# Sequence Changes in a Minibinder Against an Amycolatopsis Helix-Turn-Helix Protein

## The site and the starting design

The target was a helix-turn-helix protein from Amycolatopsis, and the site studied on it posed a mixed chemical problem. Leucines, an isoleucine and an alanine formed greasy ground that favors nonpolar side chains, but arginines and aspartates were set among them. A binder had to cover the first without leaving the second unpaired or facing like charge.

Target sequence: MSPAERAQLRATLGALLTAERLAGGWSVRRLARAAGLDRRTLQRLAAGTMRPREVTLHALASVLAVNDPGPLAARLLTAAGPSLRPNTDGAVRRRRHRAGLALVAGHRPLPSDLAERVRLHRTASAARAEAYGLLHRPGALDDPAVLDAIGQLLDESRQLHEQAGPAVVFRIGRHQIHAGWAG

Starting binder, 68 residues: MLEEIKEKLKKEGLKMTEEELEKLISGASIEELYSIAKVVVEVFKGSDDDDKLFDFLRIINKKIRELR

Co-folded model of the target and the binder:
């Protein structure tokens, strides 16, 4: 695979990571902390300027997924493709420990009184993630229809967040789980 | 007028409030608002404040819809 093809794969992965982060209502800083990553590592992955490790993508999927990280992990690994870096024994051990903690938090059932608010906040965040995807299409801001679509998605996102009320933030042990816009 | 708006965004956009943006673009035409949106995206390039970027784009798009 050519260097240009690998760079495109990294850019595609970066866009997918950013879309999933926004859909979950995560800042870069909070997502990196929850996944056990340096913030700059996550920024480089999102920008497509760094080759990911498999264990890193599993850790991110464990934090980003609401219920089962398996499908999201598979999507991230497929998007990374041959750009994956080999794991090291130390990296695997550190990530397995942190991913185990994040997996427990990601699989915990939500209290029923919060479930609807979380669903509405996640739907709103998905609309922001779709707007982000449109913004990153080549020539997006040269097309008035694309700018209109972005604006409509952002209006819908705001309305759903307002309907859902304040951001939902809670902890399981040392981990935070977010739904909504924590500001 | 457009160039003054662009320069203020380049210098202060990351710290600008939504109210300040609304005042800054209040007299802009639709064509000028598209140019302003491009500058906003450029100013926030490399920033980790995607939320503020999208809030600014929402405001600009709302103004465009009002003018149509």
């Amino acid at each position: 695979m050519s260097p240009a093809e690998r760079a495109q794969l990294r850019a595609t992965l970066g866009a997918l990571l950013t879309a999933e982060r926004l859909a979950g209502g995560w800042s870069v800083r909070r997502l990196a902390r929850a996944a056990g990553l340096d913030r700059r590592t996550l920024q480089r992955l999102a920008a497509g300027t760094m080759r990911p490790r498999e264990v890193t993508l599993h850790a991110l999927a464990s934090v980003l997924a609401v219920n089962d990280p398996g499908p999201l992990a598979a999507r991230l690994l497929t998007a990374a493709g041959p750009s994956l870096r080999p794991n090291t024994d130390g990296a695997v051990r550190r990530r397995r420990h942190r991913a185990g903690l994040a997996l427990v938090a990601g699989h915990r059932p939500l209290p029923s009184d919060l479930a609807e608010r979380v669903r509405l906040h996640r739907t709103a965040s998905a609309a922001r993630a779709e707007a982000y995807g449109l913004l990153h299409r080549p020539g997006a801001l040269d097309d008035p229809a694309v700018l209109d679509a972005i604006g409509q998605l952002l209006d819908e996102s705001r309305q759903l967040h307002e309907q859902a009320g304040p951001a939902v933030v809670f902890r399981i042990g040392r981990h935070q789980i977010h739904a909504g816009w924590a500001g | 007028m457009l160039e003054e708006i662009k320069e203020k965004l380049k210098k202060e956009g990351l710290k600008m409030t939504e109210e300040e943006l609304e005042k800054l673009i209040s007299g802009a035409s639709i064509e000028e608002l598209y140019s302003i949106a491009k500058v906003v995206v450029e100013v926030f390039k490399g920033s980790d404040d995607d939320d503020k970027l999208f809030d600014f784009l929402r405001i600009i798009n709302k103004k465009i819809r009002e003018l149509r």

The target's greasy residues included Leu135, Leu141, Leu147, Ile150 and Leu154. Its charged ones included Arg21, Arg39, Arg128 and Arg158, along with Asp142, Asp148 and Asp155. Tyr132 added an aromatic ring.

Every structure and outcome below was computed, not measured: the effect of each edit was inferred from how a structure prediction model rated the interface. Each round was compared with the baseline, the best design so far. The model could not place the starting binder on the target with confidence, so early rounds have no reliable contacts to discuss.

## Round 1: phenylalanine in place of Tyr34, serine in place of Asp48

This round put phenylalanine in place of Tyr34, in the binder's helix 3, and serine in place of Asp48, in the loop before helix 4. Predicted binding was reduced, and the baseline stayed as it was. Neither version was placed confidently, so no contact accounts for the drop. The edits removed a hydroxyl and a negative charge, and either loss could have mattered.

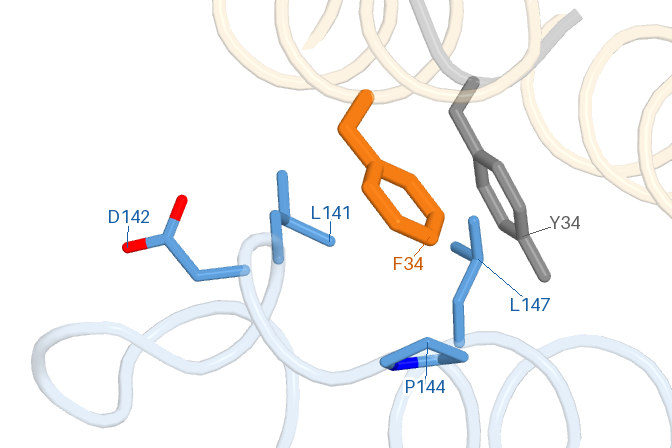
Phenylalanine in place of Tyr34 (old side chain gray, new one orange), with target residues Leu141, Asp142, Pro144 and Leu147 in blue. These views use one predicted model apiece and draw its polar contacts as dashes; the text follows the consensus of the predictions, so the two can differ.

## Round 2: tyrosine in place of Phe54

Tyrosine in place of Phe54, in helix 4 of the binder, was predicted to be damaging, and the edit was dropped. The binder still had no trustworthy placement before or after. The two side chains differ only by a hydroxyl, so the added polarity may have been unwelcome.

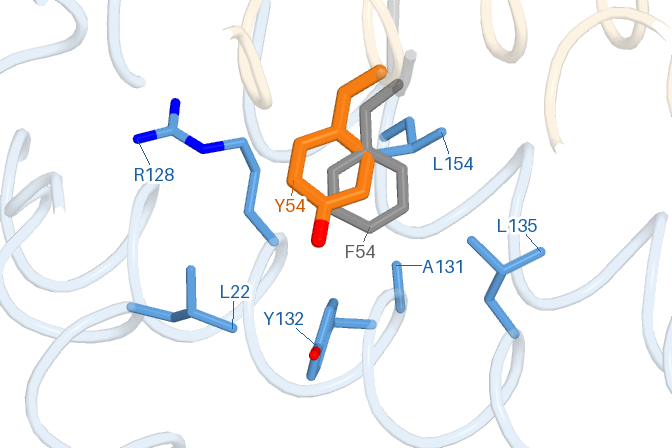
Tyrosine in place of Phe54, with target residues Leu22, Arg128, Ala131, Tyr132, Leu135 and Leu154.

## Round 3: proline in place of Val41, lysine in place of Arg58

Here proline took the place of Val41 in helix 3, and lysine that of Arg58 in helix 4. The pair was predicted to be tolerated, with binding about level, so the baseline was kept. Contacts were again unresolved. Lysine preserves arginine's positive charge, which may partly explain the small effect; the proline's own contribution could not be separated.

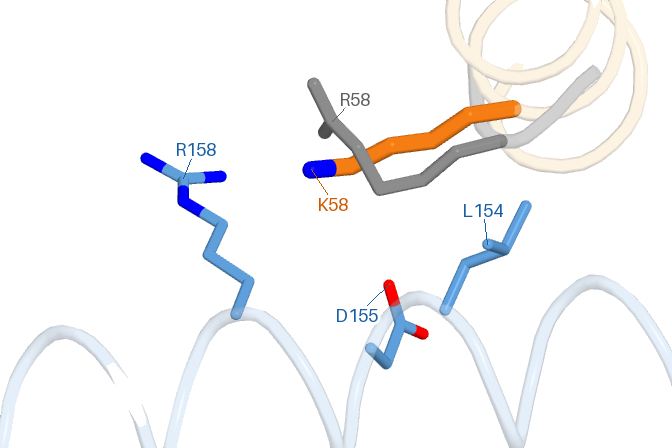
Lysine in place of Arg58, with target residues Leu154, Asp155 and Arg158.

## Round 4: tyrosine in place of Asp48, methionine in place of Asp55

Tyrosine replaced Asp48 in the loop, and methionine replaced Asp55 in helix 4. Predicted binding was essentially unchanged, and neither edit was carried forward. Two negative charges had gone at no visible cost, but without a confident placement the contacts cannot say why.

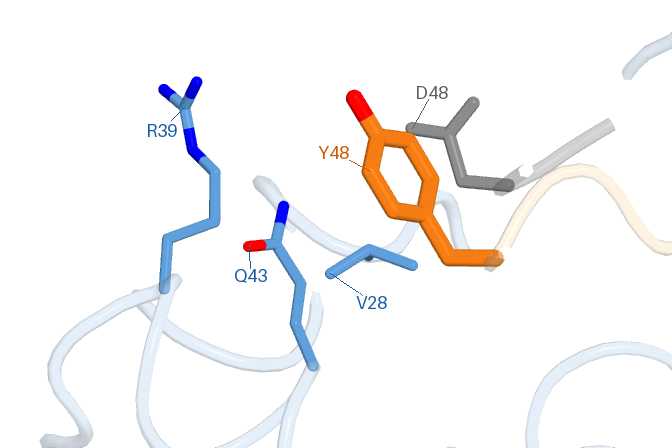
Tyrosine in place of Asp48, with target residues Val28, Arg39 and Gln43.

## Round 5: asparagine in place of Leu57, isoleucine in place of Arg65

Both edits lay in helix 4: asparagine in place of Leu57 and isoleucine in place of Arg65. The modelled interaction got weaker, and the baseline stood. No dependable contacts were available for either version. One edit put a polar group where a greasy one had been, and the other removed a positive charge; either or both may have contributed.

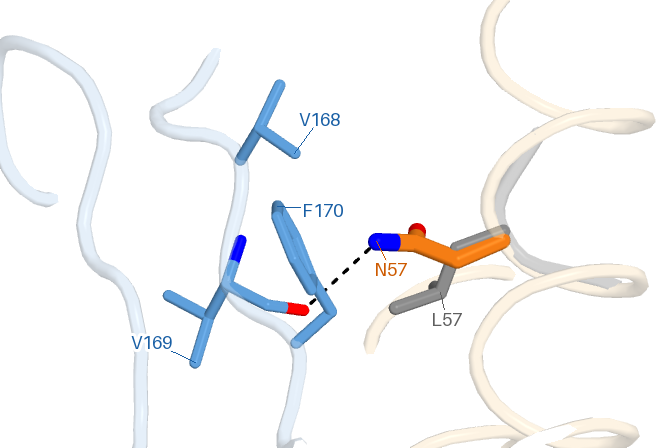
Asparagine in place of Leu57, with the old binder laid onto the new pose and target residues Val168, Val169 and Phe170 drawn.

## Round 6: tryptophan in place of Arg58, lysine in place of Arg65

Again in helix 4, tryptophan replaced Arg58 and lysine replaced Arg65. Predicted binding was improved, and both edits entered the baseline. The model now placed the binder confidently. Trp58 lay against the target's Leu154, Asp155 and Arg158 and formed a hydrogen bond with Asp155, while Lys65 made a salt bridge to the same aspartate. A broad aromatic that can also hydrogen-bond plausibly suits this mixed patch, but the two edits were not tested apart.

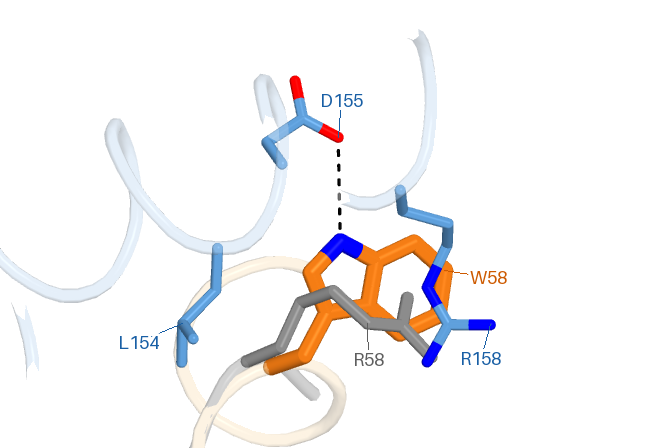
Tryptophan in place of Arg58, with target residues Leu154, Asp155 and Arg158.

## Round 7: glutamate in place of Lys38, tryptophan in place of Lys65

Glutamate took the place of Lys38 in helix 3, and tryptophan that of the new Lys65 in helix 4. Together they were predicted to be severely damaging, and the baseline was retained. In it, Lys38 had rested on the target's Leu141 and paired with Asp142, and Lys65 had paired with Asp155. The confident placement disappeared with the edits. Glutamate would probably be repelled by Asp142, and tryptophan cannot replace a salt bridge, though the share of each edit is unknown.

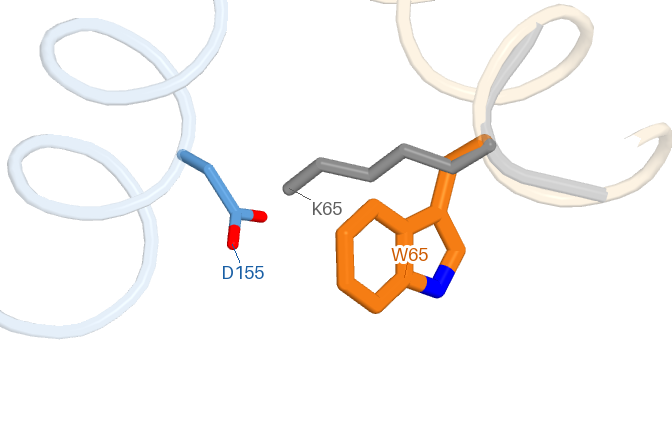
Tryptophan in place of Lys65, with the variant laid onto the earlier design's pose and target residue Asp155 drawn.

## Round 8: aspartate in place of Phe54

With aspartate in place of Phe54, the modelled interaction became far weaker, so the edit was rejected. Phe54 had touched the target's Arg128, Ala131, Tyr132, Leu135 and Leu154, and the variant had no confident placement at all. Although Arg128 is nearby, a small charged group probably could not make up for the lost nonpolar contact.

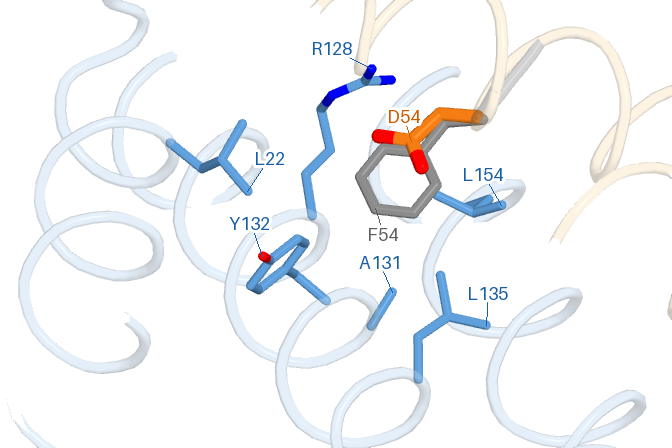
Aspartate in place of Phe54, with the variant laid onto the earlier design's pose and target residues Leu22, Arg128, Ala131, Tyr132, Leu135 and Leu154 drawn.

## Round 9: tryptophan in place of Asp48, phenylalanine in place of Leu57

Tryptophan was placed at Asp48 in the loop and phenylalanine at Leu57 in helix 4. Predicted binding was reduced, and the baseline did not change. Asp48 had formed a salt bridge with the target's Arg39, and Leu57 had sat against Leu135; no confident contacts survived. Tryptophan cannot pair with Arg39 by charge, which may be part of the loss, while phenylalanine's bulk may have suited the second position poorly.

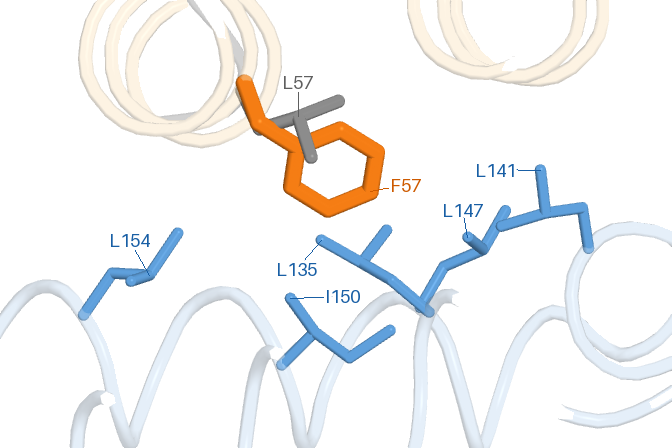
Phenylalanine in place of Leu57, with target residues Leu135, Leu141, Leu147, Ile150 and Leu154.

## Round 10: histidine in place of Asp50

Histidine in place of Asp50, at the start of helix 4, was predicted to be tolerated, with no real change in binding, and was not adopted. Asp50 had paired with the target's Arg21; His50 instead lay against Tyr132. Elsewhere, the binder's Tyr34 lost its hydrogen bond to the target's Asp148. The new aromatic contact may have offset what was lost.

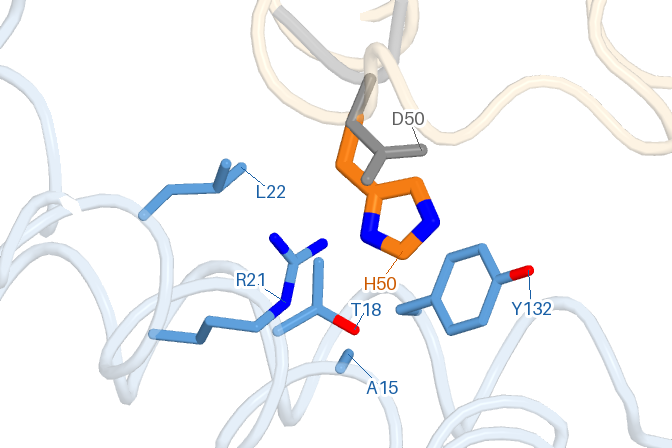
Histidine in place of Asp50, with target residues Ala15, Thr18, Arg21, Leu22 and Tyr132.

## Round 11: proline in place of Val41

Proline in place of Val41, in helix 3, was tried alone on the newer baseline. It was predicted to be advantageous and was carried forward. Both side chains rested on the target's Leu141, so the contacts do not explain the gain.

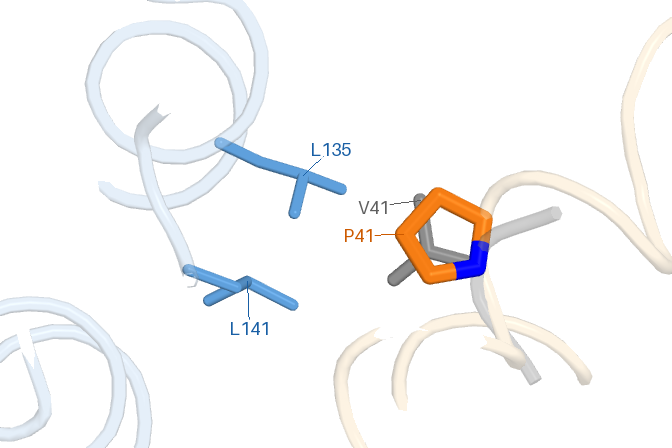
Proline in place of Val41, with target residues Leu135 and Leu141.

## Round 12: valine in place of Pro41, aspartate in place of Gly46

This round restored valine at position 41 and put aspartate in place of Gly46, in the loop. Predicted binding fell sharply, and the baseline kept Pro41 and Gly46. Val41 touched the target's Leu135 as well as Leu141, while neither residue at position 46 held a steady contact. Phe54 lost its contact with Ala131. Undoing the previous gain would be expected to cost something, but the contacts do not account for so large a fall, and the part played by Asp46 is unresolved.

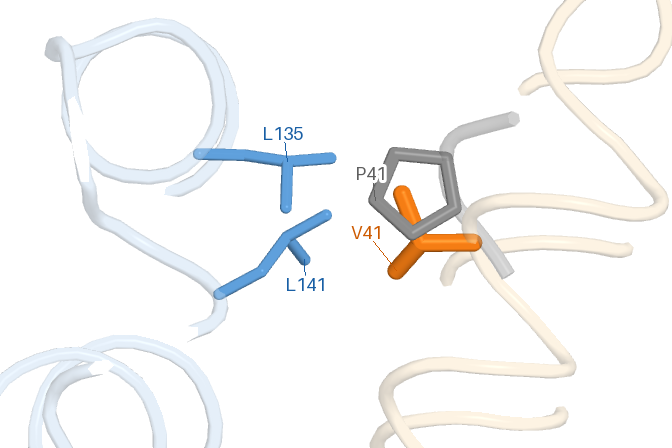
Valine in place of Pro41, with target residues Leu135 and Leu141.

## Round 13: tryptophan in place of Phe54, aspartate in place of Leu57

In helix 4, tryptophan replaced Phe54 and aspartate replaced Leu57. The combination was predicted to be highly damaging, leaving the baseline intact. Phe54 had covered the target's Arg128, Ala131, Tyr132 and Leu154, and Leu57 had met Leu135 and Leu147. All confident contact was lost. A charge set against two leucines is a likely contributor, but the effect of the larger ring at position 54 cannot be separated from it.

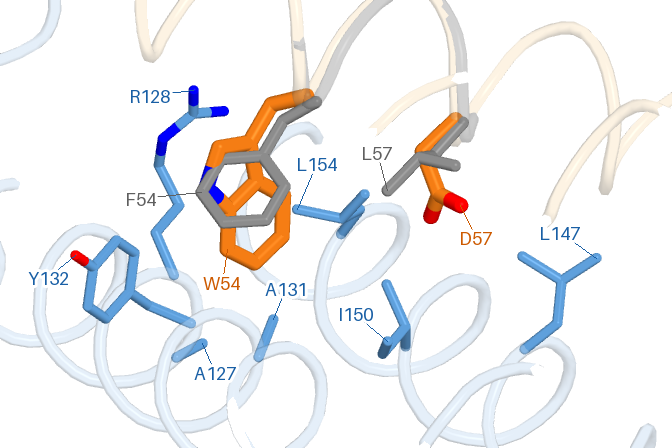
Tryptophan in place of Phe54 and aspartate in place of Leu57, with the variant laid onto the earlier design's pose and target residues Ala127, Arg128, Ala131, Tyr132, Leu147, Ile150 and Leu154 drawn.

## Round 14: glutamate in place of Ala37

Glutamate in place of Ala37, in helix 3, made the modelled interaction much weaker, and Ala37 was kept. The alanine had rested on the target's Leu147, and the variant could not be placed with confidence. A longer, charged side chain was probably a poor match for that leucine.

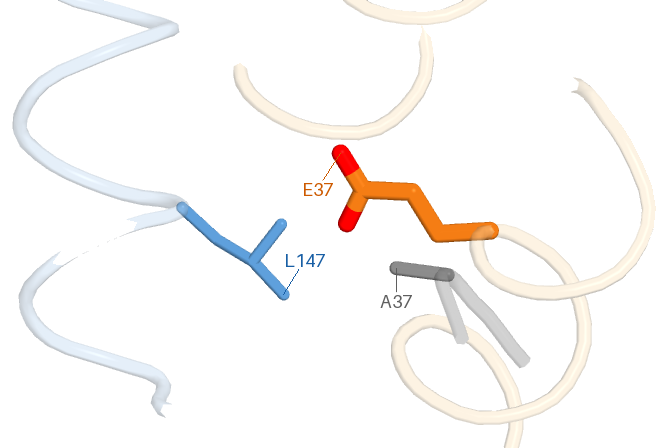
Glutamate in place of Ala37, with target residue Leu147.

## Round 15: leucine in place of Phe54

Leucine in place of Phe54 improved predicted binding and joined the baseline. Leu54 met the same four target residues as Phe54 had: Arg128, Ala131, Tyr132 and Leu154. Around it, the binder's Asp50 gained contact with Tyr132, the backbone of Asp51 hydrogen-bonded to Arg128, and Asp55 formed a salt bridge with Arg128. The smaller nonpolar side chain evidently kept the greasy contact, and the added polar contacts may account for the gain.

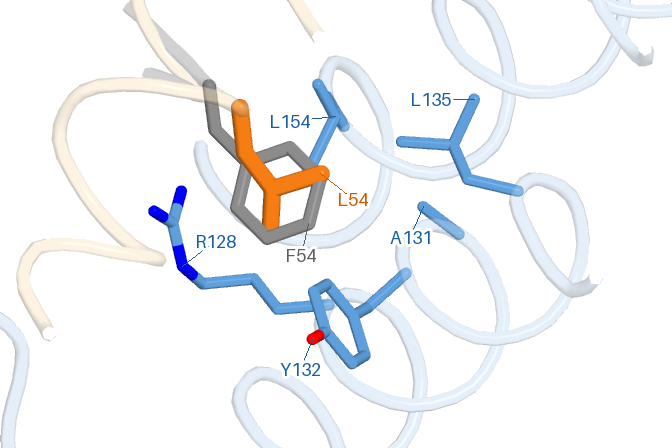
Leucine in place of Phe54, with target residues Arg128, Ala131, Tyr132, Leu135 and Leu154.

## The best design

The best design carried proline at 41, leucine at 54, tryptophan at 58 and lysine at 65. It was predicted to bind far better than the starting binder, and its modelled interface was confident.

Final binder: MLEEIKEKLKKEGLKMTEEELEKLISGASIEELYSIAKVVPEVFKGSDDDDKLLDFLWIINKKIKELR

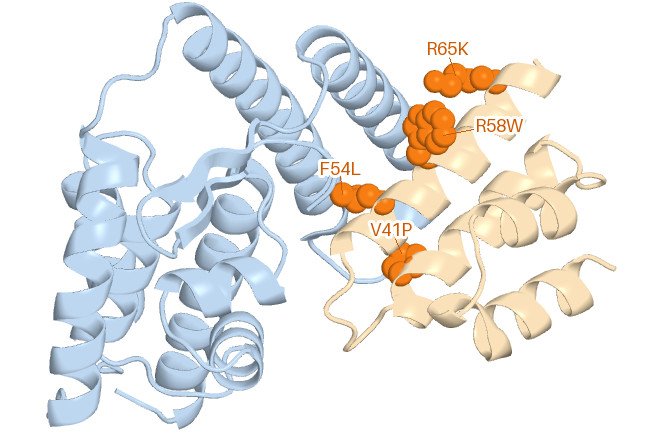
The whole final complex, with the target in pale blue, the binder in pale orange, and the side chains that differ from the start as orange spheres.

## What this target wants from a binder

The predictions favored a nonpolar core on helix 4, flanked by charges matched to the target's own. Position 54 gave the clearest lesson: leucine did better than phenylalanine, while tyrosine and especially aspartate did worse. Position 57 appeared to want leucine, since asparagine, phenylalanine and aspartate all accompanied losses, though always alongside a second edit. At position 37, small alanine was favored over glutamate against the target's Leu147.

Tryptophan at 58 and lysine at 65 arrived together, so their credit is shared; both engaged the target's Asp155. Replacing the positive charge at 65 with a nonpolar side chain accompanied losses twice, each time in a pair. Lysine at 38 matched Asp142, and glutamate there is best avoided, again with the caution that it was tested in company.

On the acidic side, Asp48 faced Arg39, and Asp55 faced Arg128 and Arg158 in the final model. Their value is less certain, because replacing both together left the starting design's prediction unchanged. Position 50 accepted aspartate or histidine about equally. Proline at 41 was favored once the binder had a confident placement, for reasons the contacts do not show.

In short, the predictions favor compact nonpolar side chains against the leucines, positive groups near the target's aspartates and negative ones near its arginines. They advise against placing charge in the greasy core or like charge opposite like.